Interviewer: The target is an ArnR1-like winged helix-turn-helix protein from a Bathyarchaeota archaeon: MAVNKSSGNSHRGRLDIISDILEASRRKVRKTQLMYRCNLSFKQVEHYLGFLLERKLLCHVDGDPCTFKITSKGERFLQAYKSLLRLMG
The starting binder is a nanobody, numbered straight along its chain: QVQLVESGGGSVQPGESLRLSCQASGRISSLSSMAWYRQAPGKQRELVARIYSSGTKLYGDSAWGRFTISRDNTRNTVYLQMTSLNVEDTAVYYCNGELRLGDDPLDYEEYWGRGTQVTVSS

Structure prediction before any mutation:
């Protein structure tokens, strides 16, 4: 069963969105798949992809600028974020 | 404030090439990225390509393989090299600039040019 938190959390935080994208990109993924899987608008996915590529949390795959995959740095980030969430309760 | 001026638009035949230029001026020292968007009649505006100050590029699906974005930081100019043009590339092309305001990817100021028409017809 899914837990709905819509009453107090109508929008995901920045780090939650980053975490969702990195999780969805453990296998190579295209931009439109990220939009669907992470519930992002076209504009949101553009900006998050740019941000993640610049910080090398995400990379292009096989010389294809439309396909993305999490990096080892991205994996470390994701694990650190999940650890922080566990401490926050 | 930032001002963006596009040039290089025009009418060409299918298969030909065009190079668009966008000159940025004003308080531009910190633009985090510049981009080209386009809007065809009856369609929504779509990203063609974006280039970040780092040199990182992001392309729209329709531009991959045919269009190349590049940047001349000394002249604060971004270019869009378009090759193998076809009728579906007919649109107004808009220059866009972004100034990042913090660590949030959605916290930015946006600047737009007035656009330049590209028409591909035989």
Where do they meet?

Designer: Mostly on a target helix running from Lys43 to Glu54, with Arg14 on another helix and Pro65, Cys66 and Phe68 further along. The binder's CDR2 covers the Gly50 to Glu54 end, while CDR3 lies near Arg14, Lys43, His47 and Tyr48. Framework residues Tyr37 and Leu47 meet Glu46, and Trp64 meets Pro65 and Cys66. Structures and binding changes alike are a computer model's predictions; nobody has observed them.

Interviewer: Start with Y52F in CDR2. Were the binder to carry it, how would it fare against the parent?

Designer: Likely on par, so the parent stays. Tyr52 rests against the target's Gly50 and Glu54, and Phe52 keeps both contacts. The lost hydroxyl has no modelled partner in this parent, which probably explains the small effect.

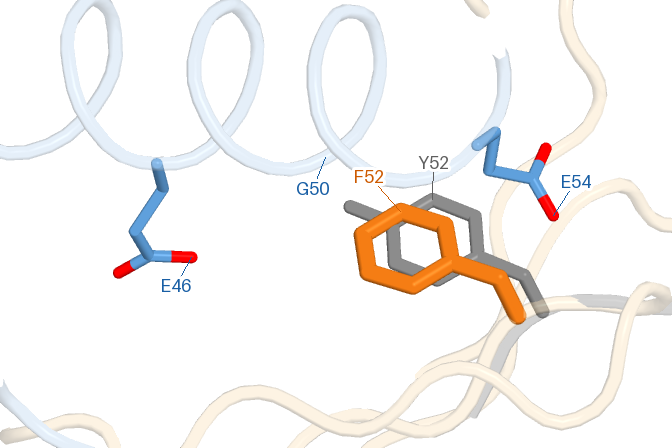
Y52F beside target Glu46, Gly50 and Glu54, with the old side chain in gray, the new one in orange and the target in blue. Dashes in these pictures mark polar contacts in a single prediction; the discussion ignores those that don't recur across predictions.

Interviewer: Next is Y108F, in CDR3. Can it be regarded as beneficial for engaging the target?

Designer: No, it is predicted to be inconsequential, and the parent is kept. Tyr108 sits against target His47. Phe108 stays there and also touches Lys43. Both side chains are aromatic and similar in size, so a near-equal result is plausible.

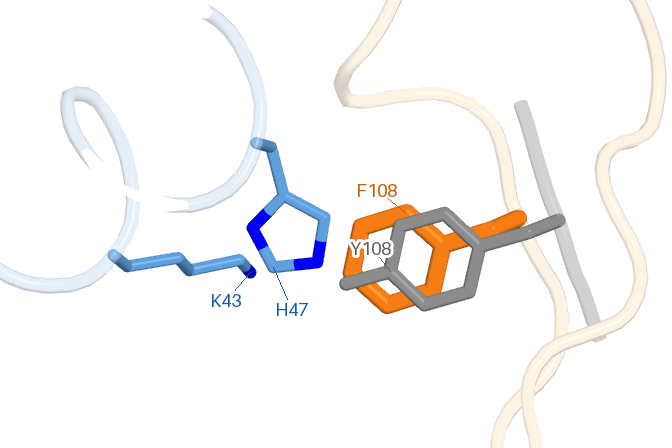
Y108F beside target Lys43 and His47.

Interviewer: A colleague thinks the Y108P design binds more poorly than the parent. Is that so?

Designer: Your colleague is right, according to the prediction: it is worse, and is dropped. The parent's Tyr108 covers His47, but the model can't place Pro108 with confidence, so its new contacts are unknown. Proline lacks the aromatic ring and stiffens the backbone, and either may contribute.

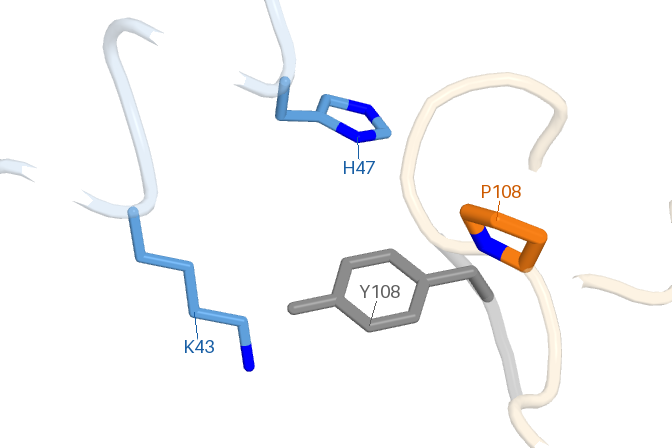
Y108P beside target Lys43 and His47.

Interviewer: Now E110V, near the end of CDR3. Does it do anything to binding at all?

Designer: Yes, it is expected to weaken it, so the parent stands. Glu110 forms a salt bridge with the target's Lys43. Valine has no charge and cannot replace that bridge, which is the likely reason, though the variant's own pose is uncertain.

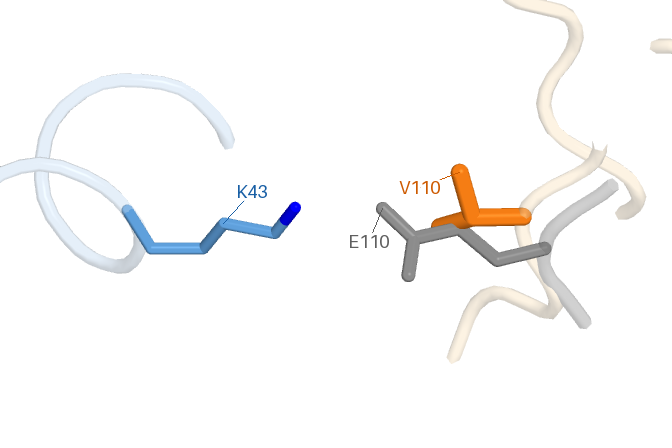
E110V beside target Lys43.

Interviewer: Then a combined design, Y52P/S54R/T56K/P105K. Does it weaken or strengthen binding?

Designer: It weakens it, by a large predicted margin, and none of it is carried forward. In the parent, Tyr52 contacts Gly50 and Glu54, Ser54 hydrogen-bonds to Glu54, Thr56 touches Leu53, and Pro105 nestles among Arg14, His47, Tyr48 and Phe51. No reliable arrangement emerges for the replacements. With four substitutions made together, the blame can't be divided.

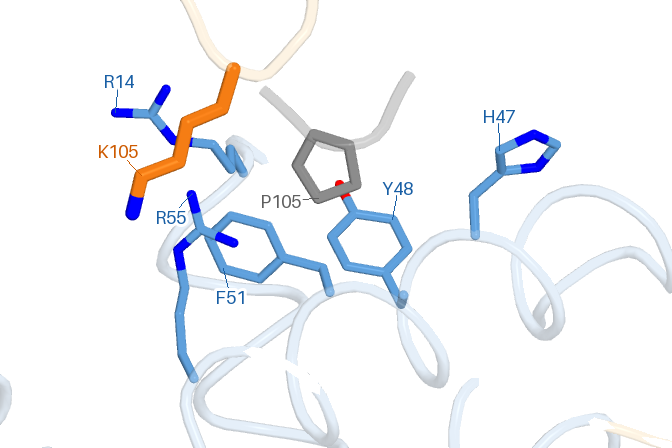
P105K laid onto the earlier pose, beside target Arg14, His47, Tyr48, Phe51 and Arg55.

Interviewer: Another set: S54T/T56V in CDR2 with E98A/L106A in CDR3. How would that fare against the parent?

Designer: Likely better, and all four become part of the new parent. Thr54 keeps the hydrogen bond to Glu54 and adds packing, while Val56 touches both Leu53 and Glu54. In CDR3, Ala98 loses Glu98's hydrogen bond to His47, and Ala106 has only slight contact with Gln44 and Tyr48. Elsewhere, the binder's Arg50 now forms a salt bridge with Glu46, and Tyr52 hydrogen-bonds to Glu46's backbone. The gains may outweigh the losses, but no single substitution can claim the credit.

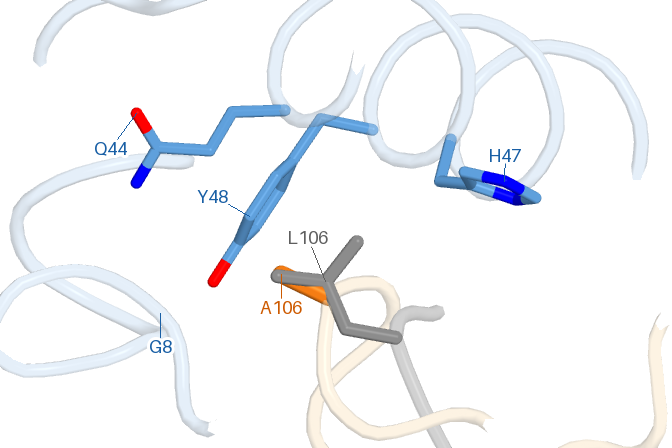
L106A beside target Gly8, Gln44, His47 and Tyr48.

Interviewer: On that parent, E110M. Can it be regarded as beneficial?

Designer: No, it is predicted to be strongly detrimental, and the parent is unchanged. Glu110 again has its salt bridge with Lys43 to lose. Methionine is uncharged, like the valine tried earlier, so loss of the negative charge is a reasonable inference. The methionine's position is not reliably modelled.

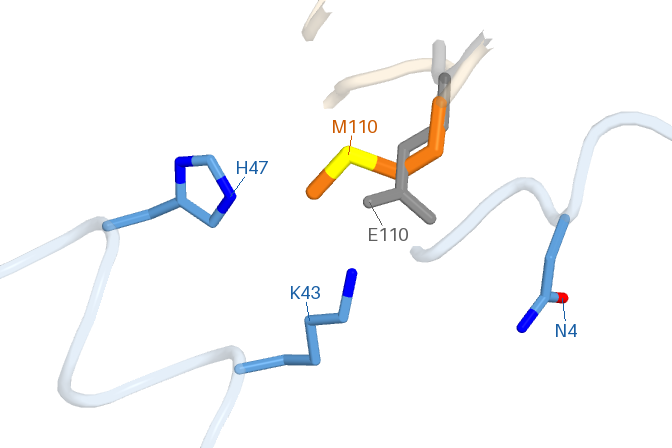
E110M laid onto the earlier pose, beside target Asn4, Lys43 and His47.

Interviewer: And V56K in CDR2? My colleague expects poorer binding than the parent.

Designer: The prediction agrees, and the drop is large, so Val56 stays. Val56 lies against Leu53 and Glu54. Lysine is long and charged, probably a poor substitute for a compact, nonpolar side chain beside a leucine. Its actual placement is unclear.

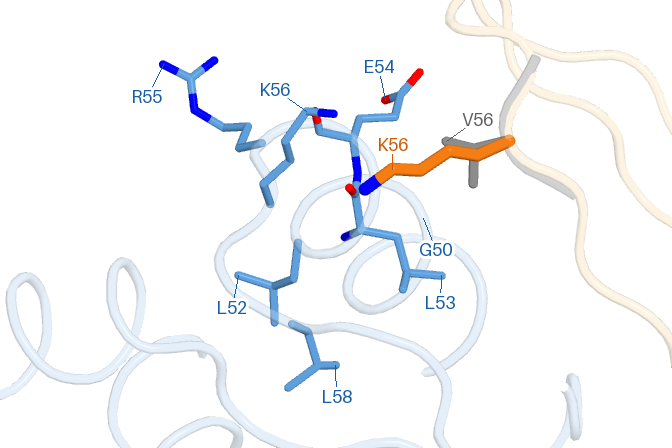
V56K laid onto the earlier pose, beside target Gly50 to Lys56 and Leu58.

Interviewer: Back to position 108, with Y108I. Does that do anything to binding?

Designer: Yes, it is predicted to strengthen it, and Ile108 joins the parent. Tyr108 contacts His47; Ile108 contacts His47 and Lys43. That extra contact isn't a full explanation, because Phe108 also gained it in the earlier parent without a benefit.

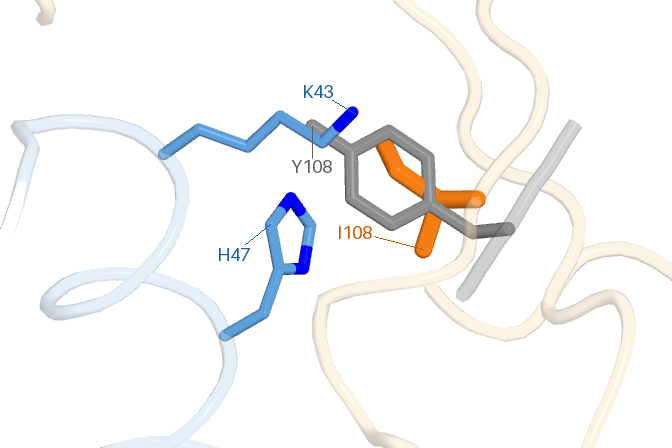
Y108I beside target Lys43 and His47.

Interviewer: What about D103E in CDR3: does it weaken or strengthen binding?

Designer: Neither; it is predicted to hold steady, and the parent keeps Asp103. Asp103 packs against target Arg14 and hydrogen-bonds to it through its own backbone. Glu103 gives up that bond but forms a salt bridge with Arg14. The two acidic residues may simply be trading one interaction for another.

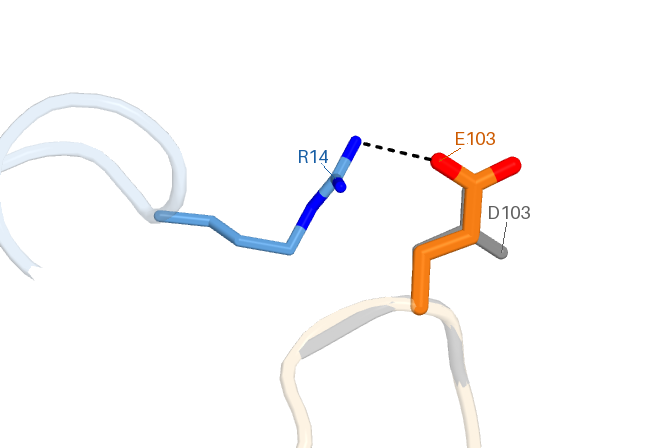
D103E beside target Arg14.

Interviewer: Y52F comes round again, now on a changed parent. How would it fare?

Designer: Likely better this time, so Phe52 is carried forward. That is surprising from the contacts alone. Tyr52 now has a hydrogen bond to Glu46's backbone and touches Gly50 and Glu54, whereas Phe52 keeps only Gly50. The contacts don't explain the gain. They do show that the same substitution can be valued differently as its surroundings change.

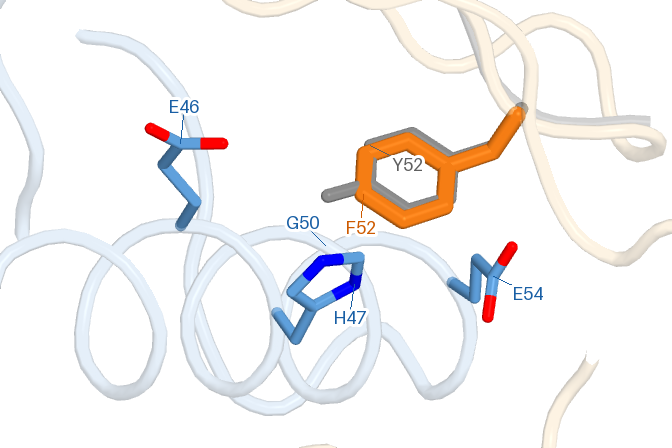
Y52F beside target Glu46, His47, Gly50 and Glu54.

Interviewer: Next, R50H/K57F/L58V in CDR2 with D104H in CDR3. Is the combination beneficial?

Designer: No, it is predicted to be severely detrimental, and the parent remains. Arg50 has a salt bridge with Glu46, Leu58 sits against Glu46, Leu49 and Phe68, and Asp104 hydrogen-bonds to Tyr48. Lys57 has only marginal contact with His60. The new side chains have no dependable pose. Losing arginine's firm positive charge beside Glu46 may hurt, but the substitutions aren't separated.

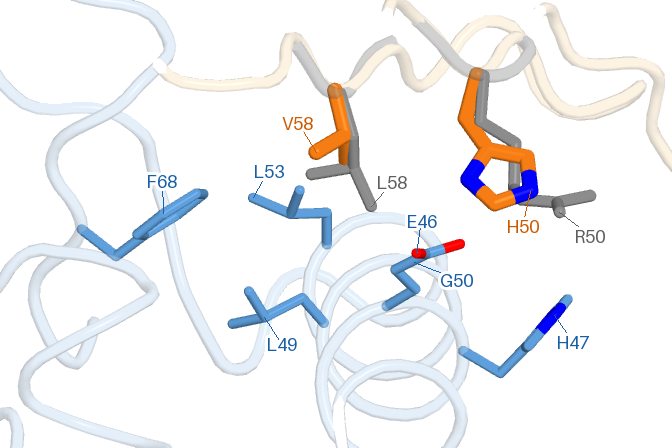
R50H and L58V laid onto the earlier pose, beside target Glu46, His47, Leu49, Gly50, Leu53 and Phe68.

Interviewer: Take position 58 alone, then: L58Y. Is it poorer than the parent, as my colleague suspects?

Designer: Yes, the prediction is worse, and Leu58 is retained. Tyr58 keeps Glu46 and Leu49 but exchanges Phe68 for Lys31. Tyrosine is bulkier and more polar than leucine, so it may suit the nonpolar neighbourhood of Phe68 less well.

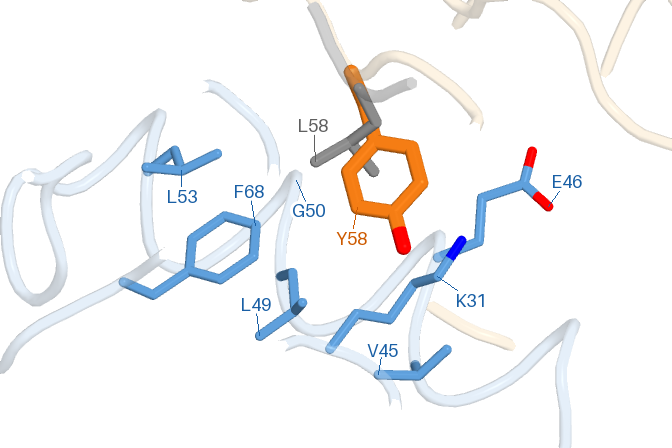
L58Y beside target Lys31, Val45, Glu46, Leu49, Gly50, Leu53 and Phe68.

Interviewer: And V56T, does it do anything to binding?

Designer: Yes, it is expected to weaken it, so Val56 stays. Thr56 still meets Leu53 but no longer Glu54. The two side chains are similar in size, but threonine swaps a methyl for a hydroxyl, so its greater polarity beside Leu53 is a likely factor.

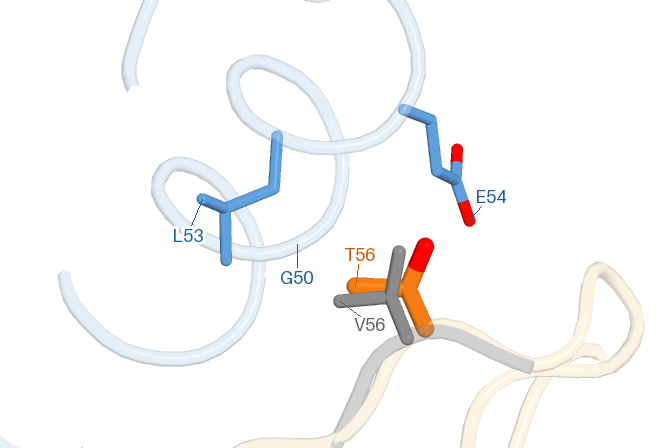
V56T beside target Gly50, Leu53 and Glu54.

Interviewer: Now T54S/A106L/I108V/E110D. Does this weaken or strengthen binding?

Designer: It weakens it, with a large predicted loss, and nothing is adopted. Ser54 keeps its contacts with Glu54, Leu106 still meets Gln44 and Tyr48, and Asp110 even forms a salt bridge with Lys43, where the parent's Glu110 has no steady contact. Against that, Val108 has little hold on Lys43 and His47, and Asp104 no longer packs on Tyr48. Valine's shorter side chain might matter, but the cause can't be isolated.

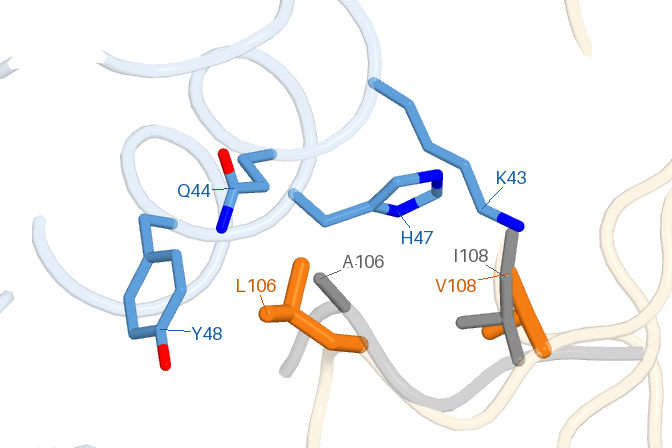
A106L and I108V beside target Lys43, Gln44, His47 and Tyr48.

Interviewer: Another combination: T54S/Y59K/P105L/I108L. How would it compare with the parent?

Designer: Likely far worse, so the parent is untouched. Ser54 loses its hydrogen bond to Glu54, and Lys59 gives up Tyr59's packing on Pro65. Leu105 loses His47 but gains a backbone hydrogen bond to Tyr48. Leu108 keeps both Lys43 and His47. Asp104 and Ala106 also lose packing on Tyr48. Several contacts slip at once, which fits the result without singling out a culprit.

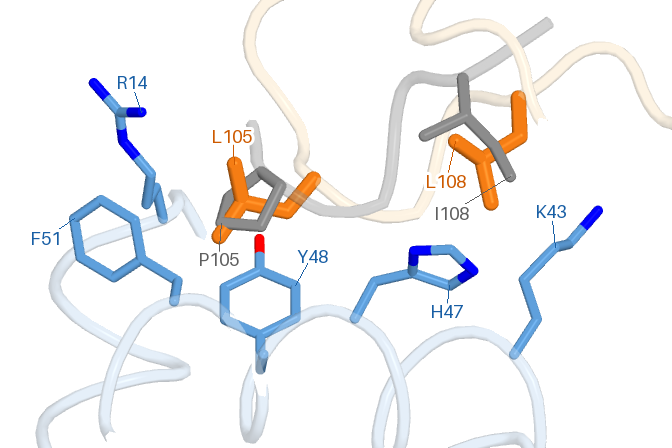
P105L and I108L beside target Arg14, Lys43, His47, Tyr48 and Phe51.

Interviewer: Finally, D103E on the present parent. Can it be regarded as beneficial here?

Designer: No, it is again predicted to be inconsequential, and Asp103 stays. Asp103 has only a glancing contact with Arg14 here, while Glu103 packs against it and forms a salt bridge. That added attraction between opposite charges brings no predicted gain; the contacts don't say why.

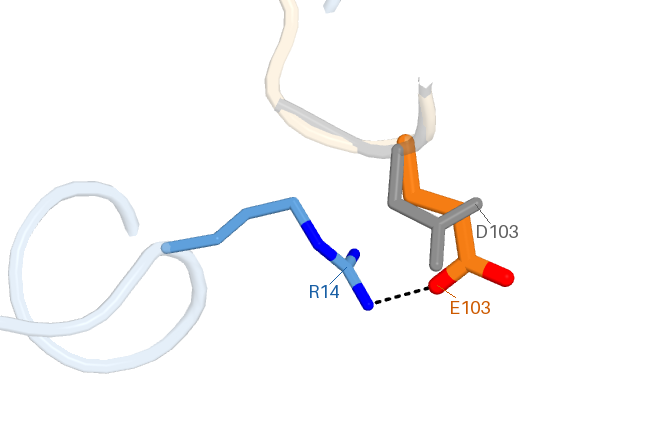
D103E beside target Arg14.

Interviewer: So which design ends up best?

Designer: The parent that already carries Y52F/S54T/T56V/E98A/L106A/Y108I. It is predicted to bind far better than the start, though its modelled interface is only moderately certain: QVQLVESGGGSVQPGESLRLSCQASGRISSLSSMAWYRQAPGKQRELVARIFSTGVKLYGDSAWGRFTISRDNTRNTVYLQMTSLNVEDTAVYYCNGALRLGDDPADIEEYWGRGTQVTVSS

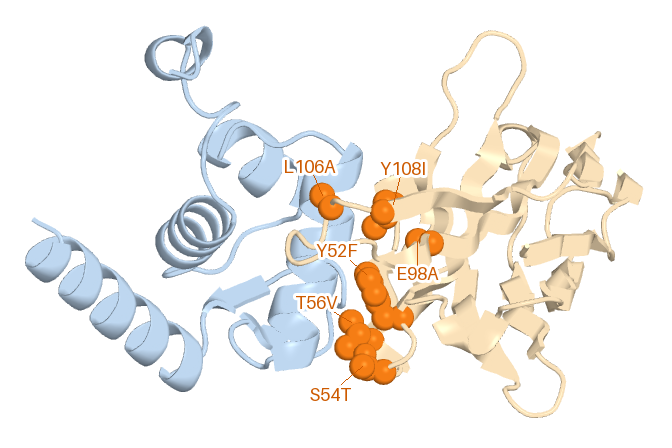
The whole complex, with the target in pale blue, the binder in pale orange and the changed side chains as orange spheres.

Interviewer: What does this target want from a binder?

Designer: The predictions favor a compact, nonpolar residue at 56 against Leu53: valine beats threonine, and lysine does badly. At 58 they favor leucine, near Leu49 and Phe68, over tyrosine. At 108, isoleucine improves on tyrosine, phenylalanine merely matches it, and proline is worse; valine and leucine appear only in poor combinations, so their own effects are unknown.

Position 52 accepts phenylalanine, with a benefit that depends on the surrounding design. At 110, keeping glutamate is favored over valine or methionine, even though its bridge to Lys43 isn't steady in every model. At 103, either acid serves near Arg14.

Other positions carry more doubt. Arg50 opposite Glu46, Thr54 beside Glu54, Tyr59 on Pro65, Asp104 by Tyr48 and Pro105 among Arg14, His47, Tyr48 and Phe51 all look worth keeping, but they were altered only in groups. Small alanines at 98 and 106 came in with a successful group, so their separate value is unproven. Above all, the predictions advise against lysine at 56, proline at 108 and uncharged side chains at 110.